Engineer: The target is a surface-adhesin protein E-like domain-containing protein from Duganella, possibly a single domain of it: MKIPFIFAGLLLVSVNAAADWTKLTTHPGQVEYVDFSTVRTDGALKQIWQLQDFETEKCIGAACYRSIKSLHQYDCKHETSRIKYVVFYAEAMGQGRDLKTLNERELGSDGEFAPVVPGTQGYYEFQGICGTEQKKK

The starting binder is an antibody Fv: VH: EVQLVESGGGLVQPGGSLRLSCAASGFTLSDYLMNWVRQAPGKGLEWVGFIYPKSVGSTTEYSTSVKGRFTISRDNSKNTLYLQMNSLRAEDTAVYYCARGGSFGNLDFWGQGTLVTVSS VL: DIQMTQSPSSLSASVGDRVTITCRASSSVWFLHWYQQKPGKAPKLLIYDASSLESGVPSRFSGSGSGTDYTLTISSLQPEDFATYYCQQVSYIPLTFGQGTKLEIK

Structure prediction before any mutation:
């Protein structure tokens, strides 16, 4: 007689919300994800959405967020990348109210194209997104 | 329904102490950023301080005018916010409001206020 | 500390007028809110995050702005809009209100 079946219904709802995020890296206090279904080509650039999900809330004054989505752009020809957008969310996994969006002009050096550094998470994404031809130069 | 009810205001001498209470109903107080805001008679609004949600670690922040004299605390079992006011001065005379902060730090619900008068 | 300066400090206007109240921050802020306070009452949230209308607030109220310059607009003033209006920044501690704008109906 162990039948709290209620949890099964809750799991189905959660699966729909998390279906697109693939875990990439776990750090102390946060987990990073990517959504491969968001890969798009914009001229010579390729782009993809990433998510940082924090264990505890972070705050900007009286506004507190739990997760961040970022749009990463890769220039496959020149082997450079930048962050185009950062969006702060009130709840985990990019849920809830979007609190603030920063564009590339507001991100300092992270919003400028810079060489993709070997051994970083960005380099592995670059290799996967840009394909073999761009790796060879 | 969301309600906030302040109590504990009254007349107190300079240098005295007073503790205000804010009873919350219709929501879990520790899930929200909770604020104290005051208004001196005929004057504008002044932020006094807040306590972060439990999920942020329940740390507190204060305006410069009250830091070191006032303490914000929360009793989660009673769903009640407190403002302990020590070393009171005449310029602390005001109506004191508690207010709930939303996701943007927006004060979306306010109590009715309680009057504190500091005079000889 | 961020100073919030409202302009004008007071004004009188007629029913049906368009009213604009400004709020200037001493340096750029991210989160700004507007409140209405009627005599003897607690403040009431009107606009959050510069331009988002709080539930139950009439559509004649609107907000705009970013950075240091923000405005609250009442498109067609009604008798019940007689009140004092406050802006507040919540991006930097200490949180700060503007000094208020008293709106009187002629």
């Amino acid at each position: 007689m162990k039948i709290p079946f209620i949890f099964a219904g809750l799991l189905l709802v959660s699966v729909n919300a998390a279906a697109d995020w693939t875990k990439l890296t776990t750090h102390p206090g946060q987990v990073e994800y990517v959504d491969f279904s968001t890969v798009r080509t914009d001229g010579a650039l390729k782009q993809i959405w990433q998510l940082q999900d924090f264990e505890t809330e972070k705050c900007i004054g009286a506004a507190c967020y739990r997760s961040i989505k970022s749009l990463h752009q890769y220039d496959c020809k020149h082997e450079t990348s930048r962050i185009k957008y950062v969006v702060f969310y009130a709840e985990a996994m990019g849920q809830g109210r979007d609190l603030k969006t920063l564009n590339e002009r507001e991100l300092g050096s992270d919003g400028e194209f810079a060489p993709v550094v070997p051994g970083t998470q960005g380099y592995y994404e670059f290799q996967g997104i840009c394909g073999t031809e761009q790796k060879k130069k | 329904e969301v309600q906030l009810v302040e109590s504990g205001g009254g007349l107190v001498q300079p240098g005295g102490s007073l503790r205000l209470s804010c009873a919350a109903s219709g929501f879990t107080l520790s899930d929200y950023l909770m604020n104290w805001v005051r208004q001196a008679p005929g004057k504008g609004l002044e932020w006094v301080g807040f306590i972060y949600p439990k999920s942020v670690g329940s740390t507190t922040e204060y305006s410069t005018s009250v830091k070191g004299r006032f303490t914000i605390s929360r009793d989660n079992s009673k769903n009640t916010l407190y403002l302990q006011m020590n070393s009171l001065r005449a310029e602390d005379t005001a109506v004191y409001y508690c207010a709930r902060g939303g996701s943007f730090g927006n004060l979306d619900f306010w109590g009715q206020g309680t009057l504190v008068t500091v005079s000889s | 500390d961020i100073q919030m300066t409202q302009s004008p400090s007071s004004l009188s206007a007629s029913v049906g007028d368009r009213v604009t109240i400004t709020c200037r921050a001493s340096s750029s802020v991210w989160f700004l809110h507007w409140y209405q306070q009627k005599p003897g009452k607690a403040p009431k949230l009107l606009i959050y995050d510069a331009s988002s209308l709080e539930s139950g607030v009439p559509s004649r109220f609107s907000g705009s702005g970013s950075g240091t310059d923000y405005t609250l607009t009442i498109s067609s003033l009604q008798p019940e809009d007689f009140a004092t209006y406050y802006c507040q920044q919540v991006s930097y501690i200490p949180l700060t209100f503007g000094q208020g704008t008293k709106l009187e109906i002629k």

Where do they meet?

Analyst: Every structure and binding effect here is predicted by a model, and none is an experimental finding. With each chain numbered sequentially, the site centres on the target's Gly61–Ala62 loop and its flanking strand residues, Cys59, Ile60, Ala63 and Cys64. Both antibody chains meet this loop. VH also reaches target Glu57, Arg97 and Leu99, while VL contacts target Arg97, Leu99, Lys100 and Leu102.

Engineer: What happens with VH Tyr52Val and VH Val56Glu together?

Analyst: The modelled interaction gets much weaker. VH Tyr52 lies against target Cys59 and Cys64 and hydrogen-bonds to the Gly61 backbone, while VH Val56 rests on target Glu57 and Cys59. The variant cannot be placed reliably. Losing the aromatic ring could hurt, as could putting an acid beside Glu57, but the effects cannot be separated.

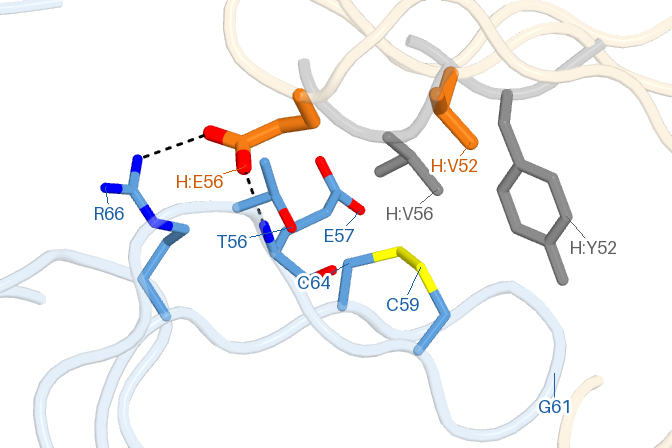
VH Tyr52Val and Val56Glu, with old side chains in gray, new ones in orange and target residues, including Glu57, Cys59, Gly61 and Cys64, in blue. In every panel, a dashed line is a polar contact in that particular model; a bond that most other predictions lack is treated as absent in the text.

Engineer: And VH Gly105Val with VL Ser91Thr?

Analyst: That pair comes out far behind the starting design in the prediction. VH Gly105 grazes target Ala62 and Ala63, and VL Ser91 shares a backbone hydrogen bond with target Gly61. Branched side chains might crowd the loop, although the variant's position is too uncertain to show this.

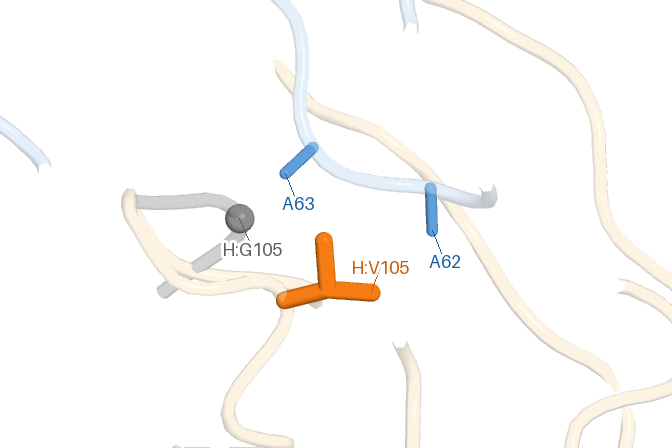
VH Gly105Val beside target Ala62 and Ala63.

Engineer: What does VH Gly105Gln do?

Analyst: It is predicted to diminish binding sharply. Glycine's light contact with the two target alanines gives way to no dependable arrangement. Glutamine is flexible and polar but much larger, so space may be the limitation.

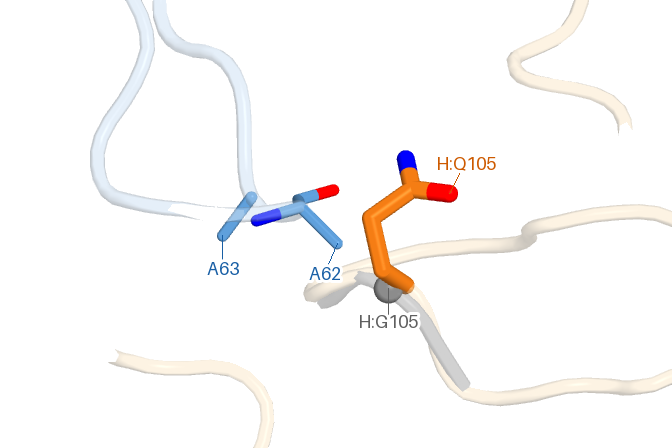
VH Gly105Gln laid onto the earlier design's pose, with target Ala62 and Ala63.

Engineer: How about VH Gly102Ser?

Analyst: Predicted binding is essentially unchanged. Glycine and serine both just brush target Ala62, so a small side chain seems tolerated without adding anything. The starting design remains the best design so far.

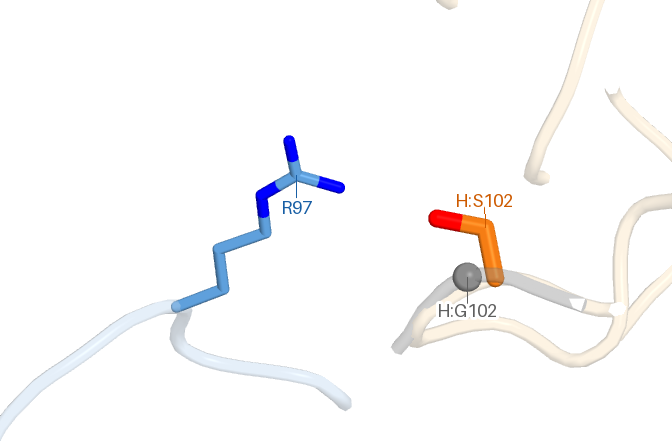
VH Gly102Ser shown with target Arg97.

Engineer: What about VH Tyr52Leu plus VL Tyr48Asn?

Analyst: The modelled interaction becomes far weaker, with no trustworthy placement. Leucine cannot reproduce VH Tyr52's side-chain hydrogen bond to target Gly61. VL Tyr48, a framework residue, lies against target Arg97 and hydrogen-bonds to it, and asparagine may be too short for that. Either loss could be responsible.

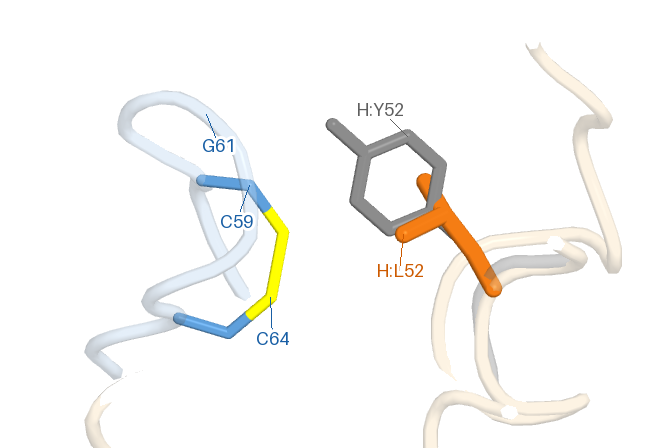
VH Tyr52Leu with target Cys59, Gly61 and Cys64.

Engineer: How does VL Leu95Asp fare?

Analyst: It comes out behind in the prediction. Leucine sits snugly against target Ala62, whereas aspartate hardly reaches it. An alanine methyl group offers a charge no partner, which probably explains the preference for a nonpolar neighbour.

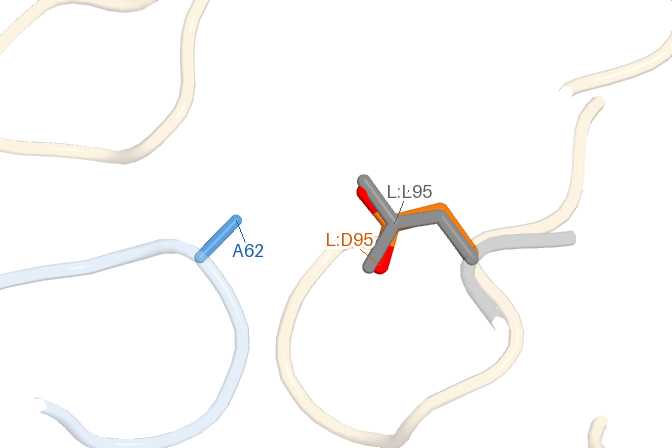
VL Leu95Asp next to target Ala62.

Engineer: And VH Phe50Trp?

Analyst: This is predicted to diminish binding greatly. VH Phe50 also presses against target Ala62, and with tryptophan the complex has no reliable geometry. Both are aromatic, so the likely difficulty is fitting the larger ring.

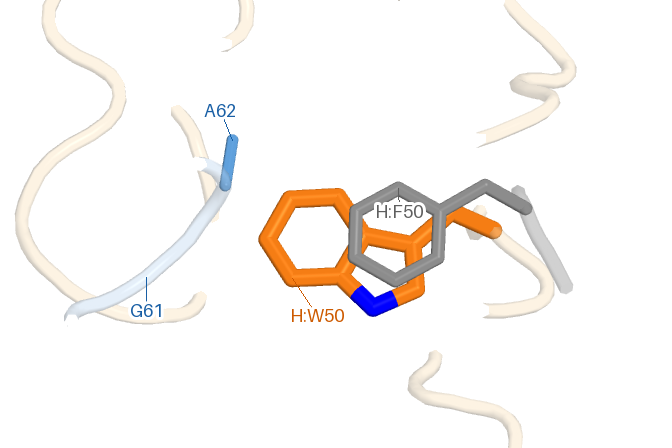
VH Phe50Trp with target Gly61 and Ala62.

Engineer: What does VH Gly105Val do by itself?

Analyst: It falls far behind in the prediction, again without a dependable placement, so it does not need VL Ser91Thr to do harm. Valine and glutamine differ chemically yet fare alike, suggesting that glycine leaves necessary room for target Ala62 and Ala63.

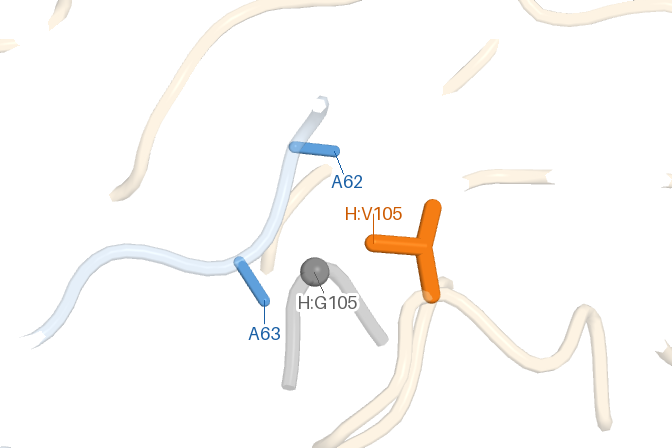
The single substitution VH Gly105Val with target Ala62 and Ala63.

Engineer: What is the effect of VL Trp30Leu?

Analyst: The modelled interaction gets stronger. Tryptophan lies across target Ile60, Lys100 and Leu102. Leucine keeps the Ile60 contact and makes a backbone hydrogen bond to Lys100, while VL Asp49 gains a salt bridge to that same lysine. The smaller hydrophobic side chain may let Lys100 settle among polar partners. This becomes the best design so far.

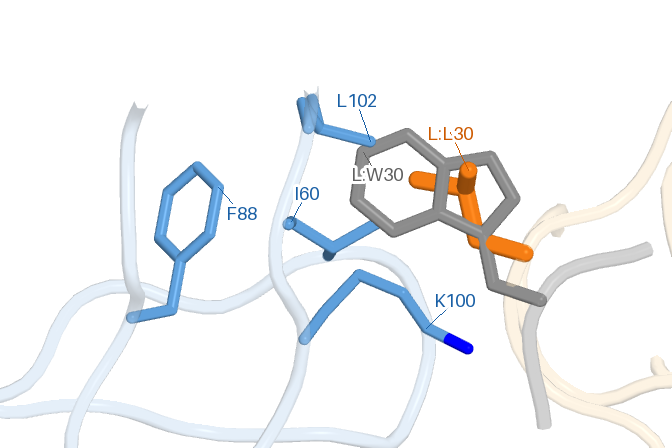
VL Trp30Leu among target Ile60, Phe88, Lys100 and Leu102.

Engineer: On that background, what about VH Pro53Lys with VL Val29Ile?

Analyst: Together they are predicted to boost binding. Proline only skims target Glu57, whereas lysine lies along it and forms a salt bridge. VL position 29 has no persistent target contact with either side chain. The new charge pair is the likelier explanation, though no variant isolates it. Both substitutions join VL Leu30 in the best design so far.

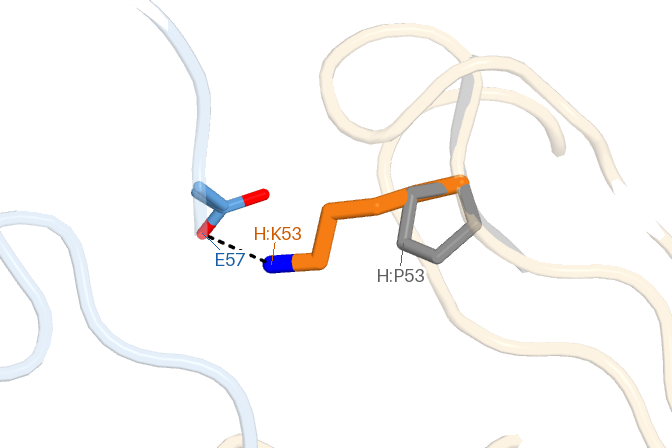
VH Pro53Lys beside target Glu57.

Engineer: How do VH Phe104Ile and VL Tyr48Asp compare with that?

Analyst: They come out behind in the prediction. VH Phe104 contacts target Arg97 and Leu99, while isoleucine contacts Ala63 and Leu99. VL Asp48 holds no steady contact, despite a charge that could suit arginine. Target Arg97 thus loses both partners, a plausible cause that cannot be assigned to one substitution.

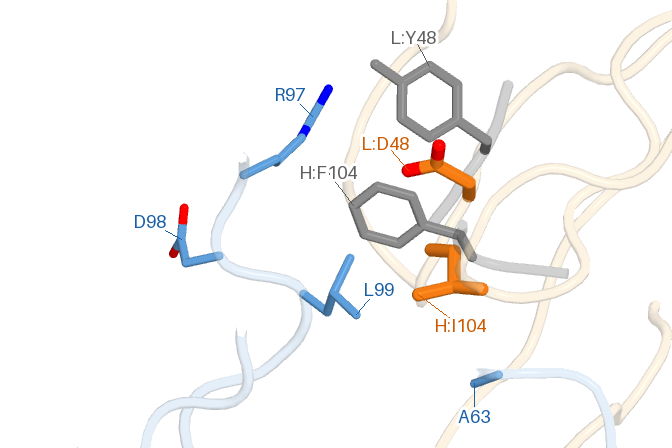
VH Phe104Ile and VL Tyr48Asp with target Ala63, Arg97, Asp98 and Leu99.

Engineer: And VH Phe104Gln alone?

Analyst: It comes out about level in the prediction. Glutamine gives up target Arg97 but stays against Leu99 and hydrogen-bonds to its backbone, and VL Ile93 gains contact with target Gly61. These changes may offset each other, so an aromatic ring seems optional here. The best design so far keeps phenylalanine.

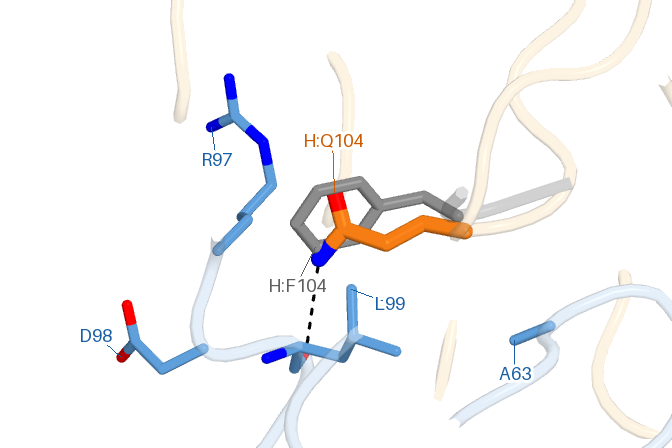
VH Phe104Gln with target Ala63, Arg97, Asp98 and Leu99.

Engineer: What happens with VL Leu30Arg?

Analyst: The modelled interaction gets much weaker. Arginine retains the backbone hydrogen bond to target Lys100 but rests on Leu102 instead of Ile60. Both leucine and tryptophan reach Ile60, suggesting that this hydrophobic contact matters. A positive charge near Lys100 may also be unfavorable. Leucine stays.

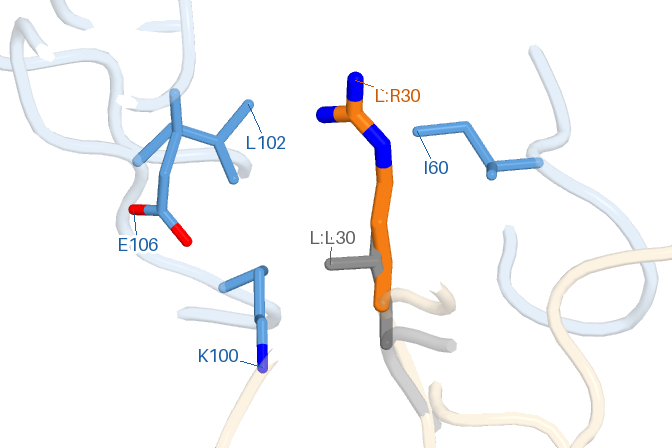
VL Leu30Arg among target Ile60, Lys100, Leu102 and Glu106.

Engineer: What about VL Ile93Val?

Analyst: Predicted binding holds about steady. Isoleucine has only a glancing contact with target Gly61, and valine has no lasting one, so that contact appears to contribute little. The substitution is not carried forward.

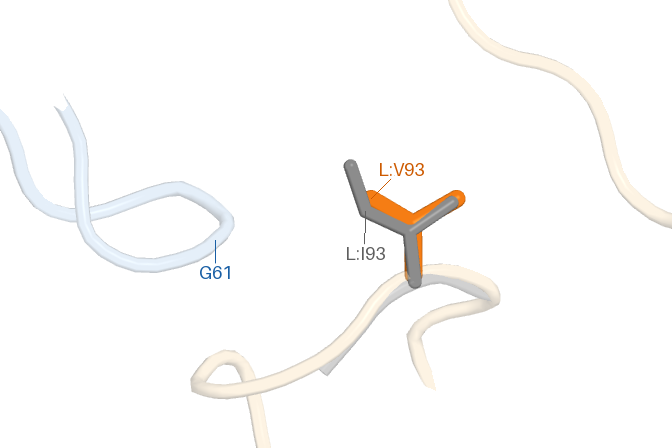
VL Ile93Val near target Gly61.

Engineer: And VH Ser103Gly combined with VL Ser91Pro?

Analyst: The combination is predicted to diminish binding substantially. The serines make backbone-to-backbone hydrogen bonds, VH Ser103 with target Cys64 and VL Ser91 with target Gly61, and both bonds disappear. Glycine keeps only faint contacts. Proline lies against target Ile60 through Ala63 and forms a backbone bond with Ala62, while VH Tyr52 and VL Ile93 gain packing against target Gly61.

However, VL Leu30 and Phe31 lose target Ile60, and VL Tyr48 loses its hydrogen bond to target Arg97. The loop seems to sit differently, with new contacts failing to replace the old. Either substitution could drive this, and neither is kept.

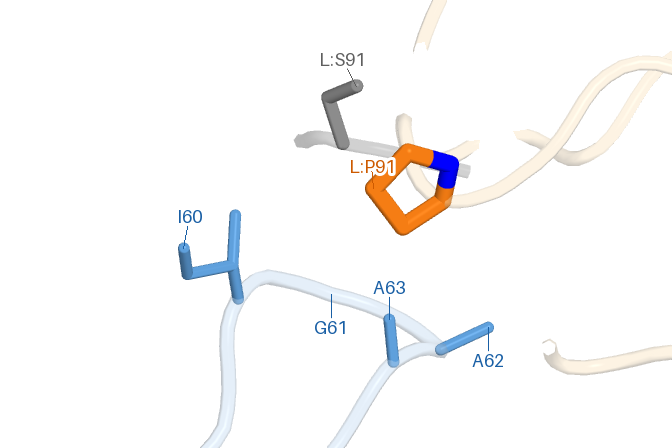
VL Ser91Pro with target Ile60, Gly61, Ala62 and Ala63.

Engineer: How do VH Ser55Gly and VL Asp49Met fare?

Analyst: In the prediction they land far behind the best design so far. VH Ser55's hydrogen bond to target Glu57 goes, leaving glycine just brushing Thr56. Methionine grazes target Leu99 and Lys100 but cannot replace the salt bridge, and VL Leu30's backbone bond to Lys100 also disappears. Removing polar partners from both charged target residues probably explains the result, though each substitution's share is unknown.

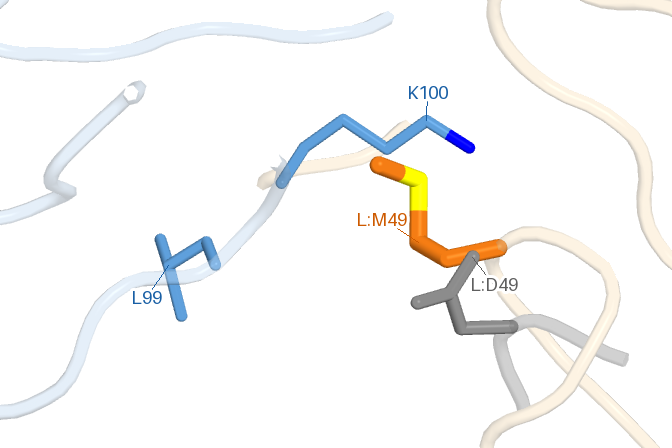
VL Asp49Met beside target Leu99 and Lys100.

Engineer: Which design is best overall?

Analyst: The one carrying VH Pro53Lys, VL Val29Ile and VL Trp30Leu. It comes out far ahead of the start in the prediction, with moderate confidence in its modelled interface.

Its sequence is: VH: EVQLVESGGGLVQPGGSLRLSCAASGFTLSDYLMNWVRQAPGKGLEWVGFIYKKSVGSTTEYSTSVKGRFTISRDNSKNTLYLQMNSLRAEDTAVYYCARGGSFGNLDFWGQGTLVTVSS VL: DIQMTQSPSSLSASVGDRVTITCRASSSILFLHWYQQKPGKAPKLLIYDASSLESGVPSRFSGSGSGTDYTLTISSLQPEDFATYYCQQVSYIPLTFGQGTKLEIK

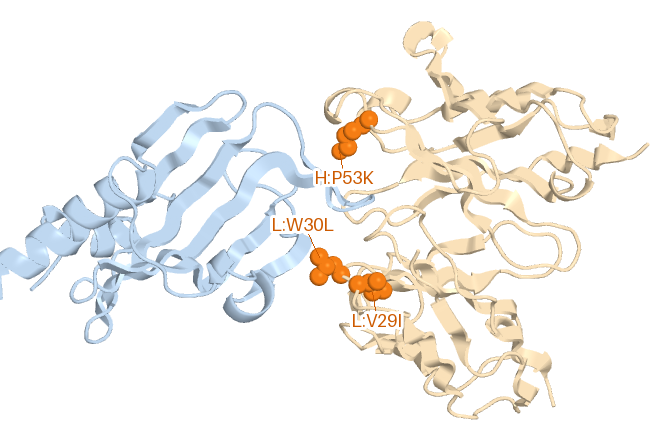
The whole final complex, with the target in pale blue, the binder in pale orange and side chains that differ from the start as orange spheres.

Engineer: So what does this target want from a binder?

Analyst: The predictions favor a close, nonpolar fit around target Ala62, supplied by VH Leu33 and Phe50 and VL Val90 and Leu95, with glycine at VH 105. Backbone hydrogen bonds from VL Ser91, VL Val90 and VH Ser103 hold target Gly61, Ala62 and Cys64 respectively. VH Tyr52 covers the target's Cys59 and Cys64, with VH Val56 also against Cys59.

Around that centre, they favor leucine over tryptophan or arginine at VL 30, joining VL Phe31 against target Ile60. They also favor partners for the target's charges: VH Lys53 and Ser55 for Glu57, VL Asp49 for Lys100, and VL Tyr48 for Arg97, although these preferences rest largely on paired substitutions. VH 104 accepts phenylalanine or glutamine against target Leu99, and VH 102 and VL 93 tolerate small changes.

They argue against extra bulk at VH 50 or 105, an acid beside target Ala62, and combinations that strip away the contacting tyrosines, the loop's backbone bonds or the polar partners of target Glu57 and Lys100.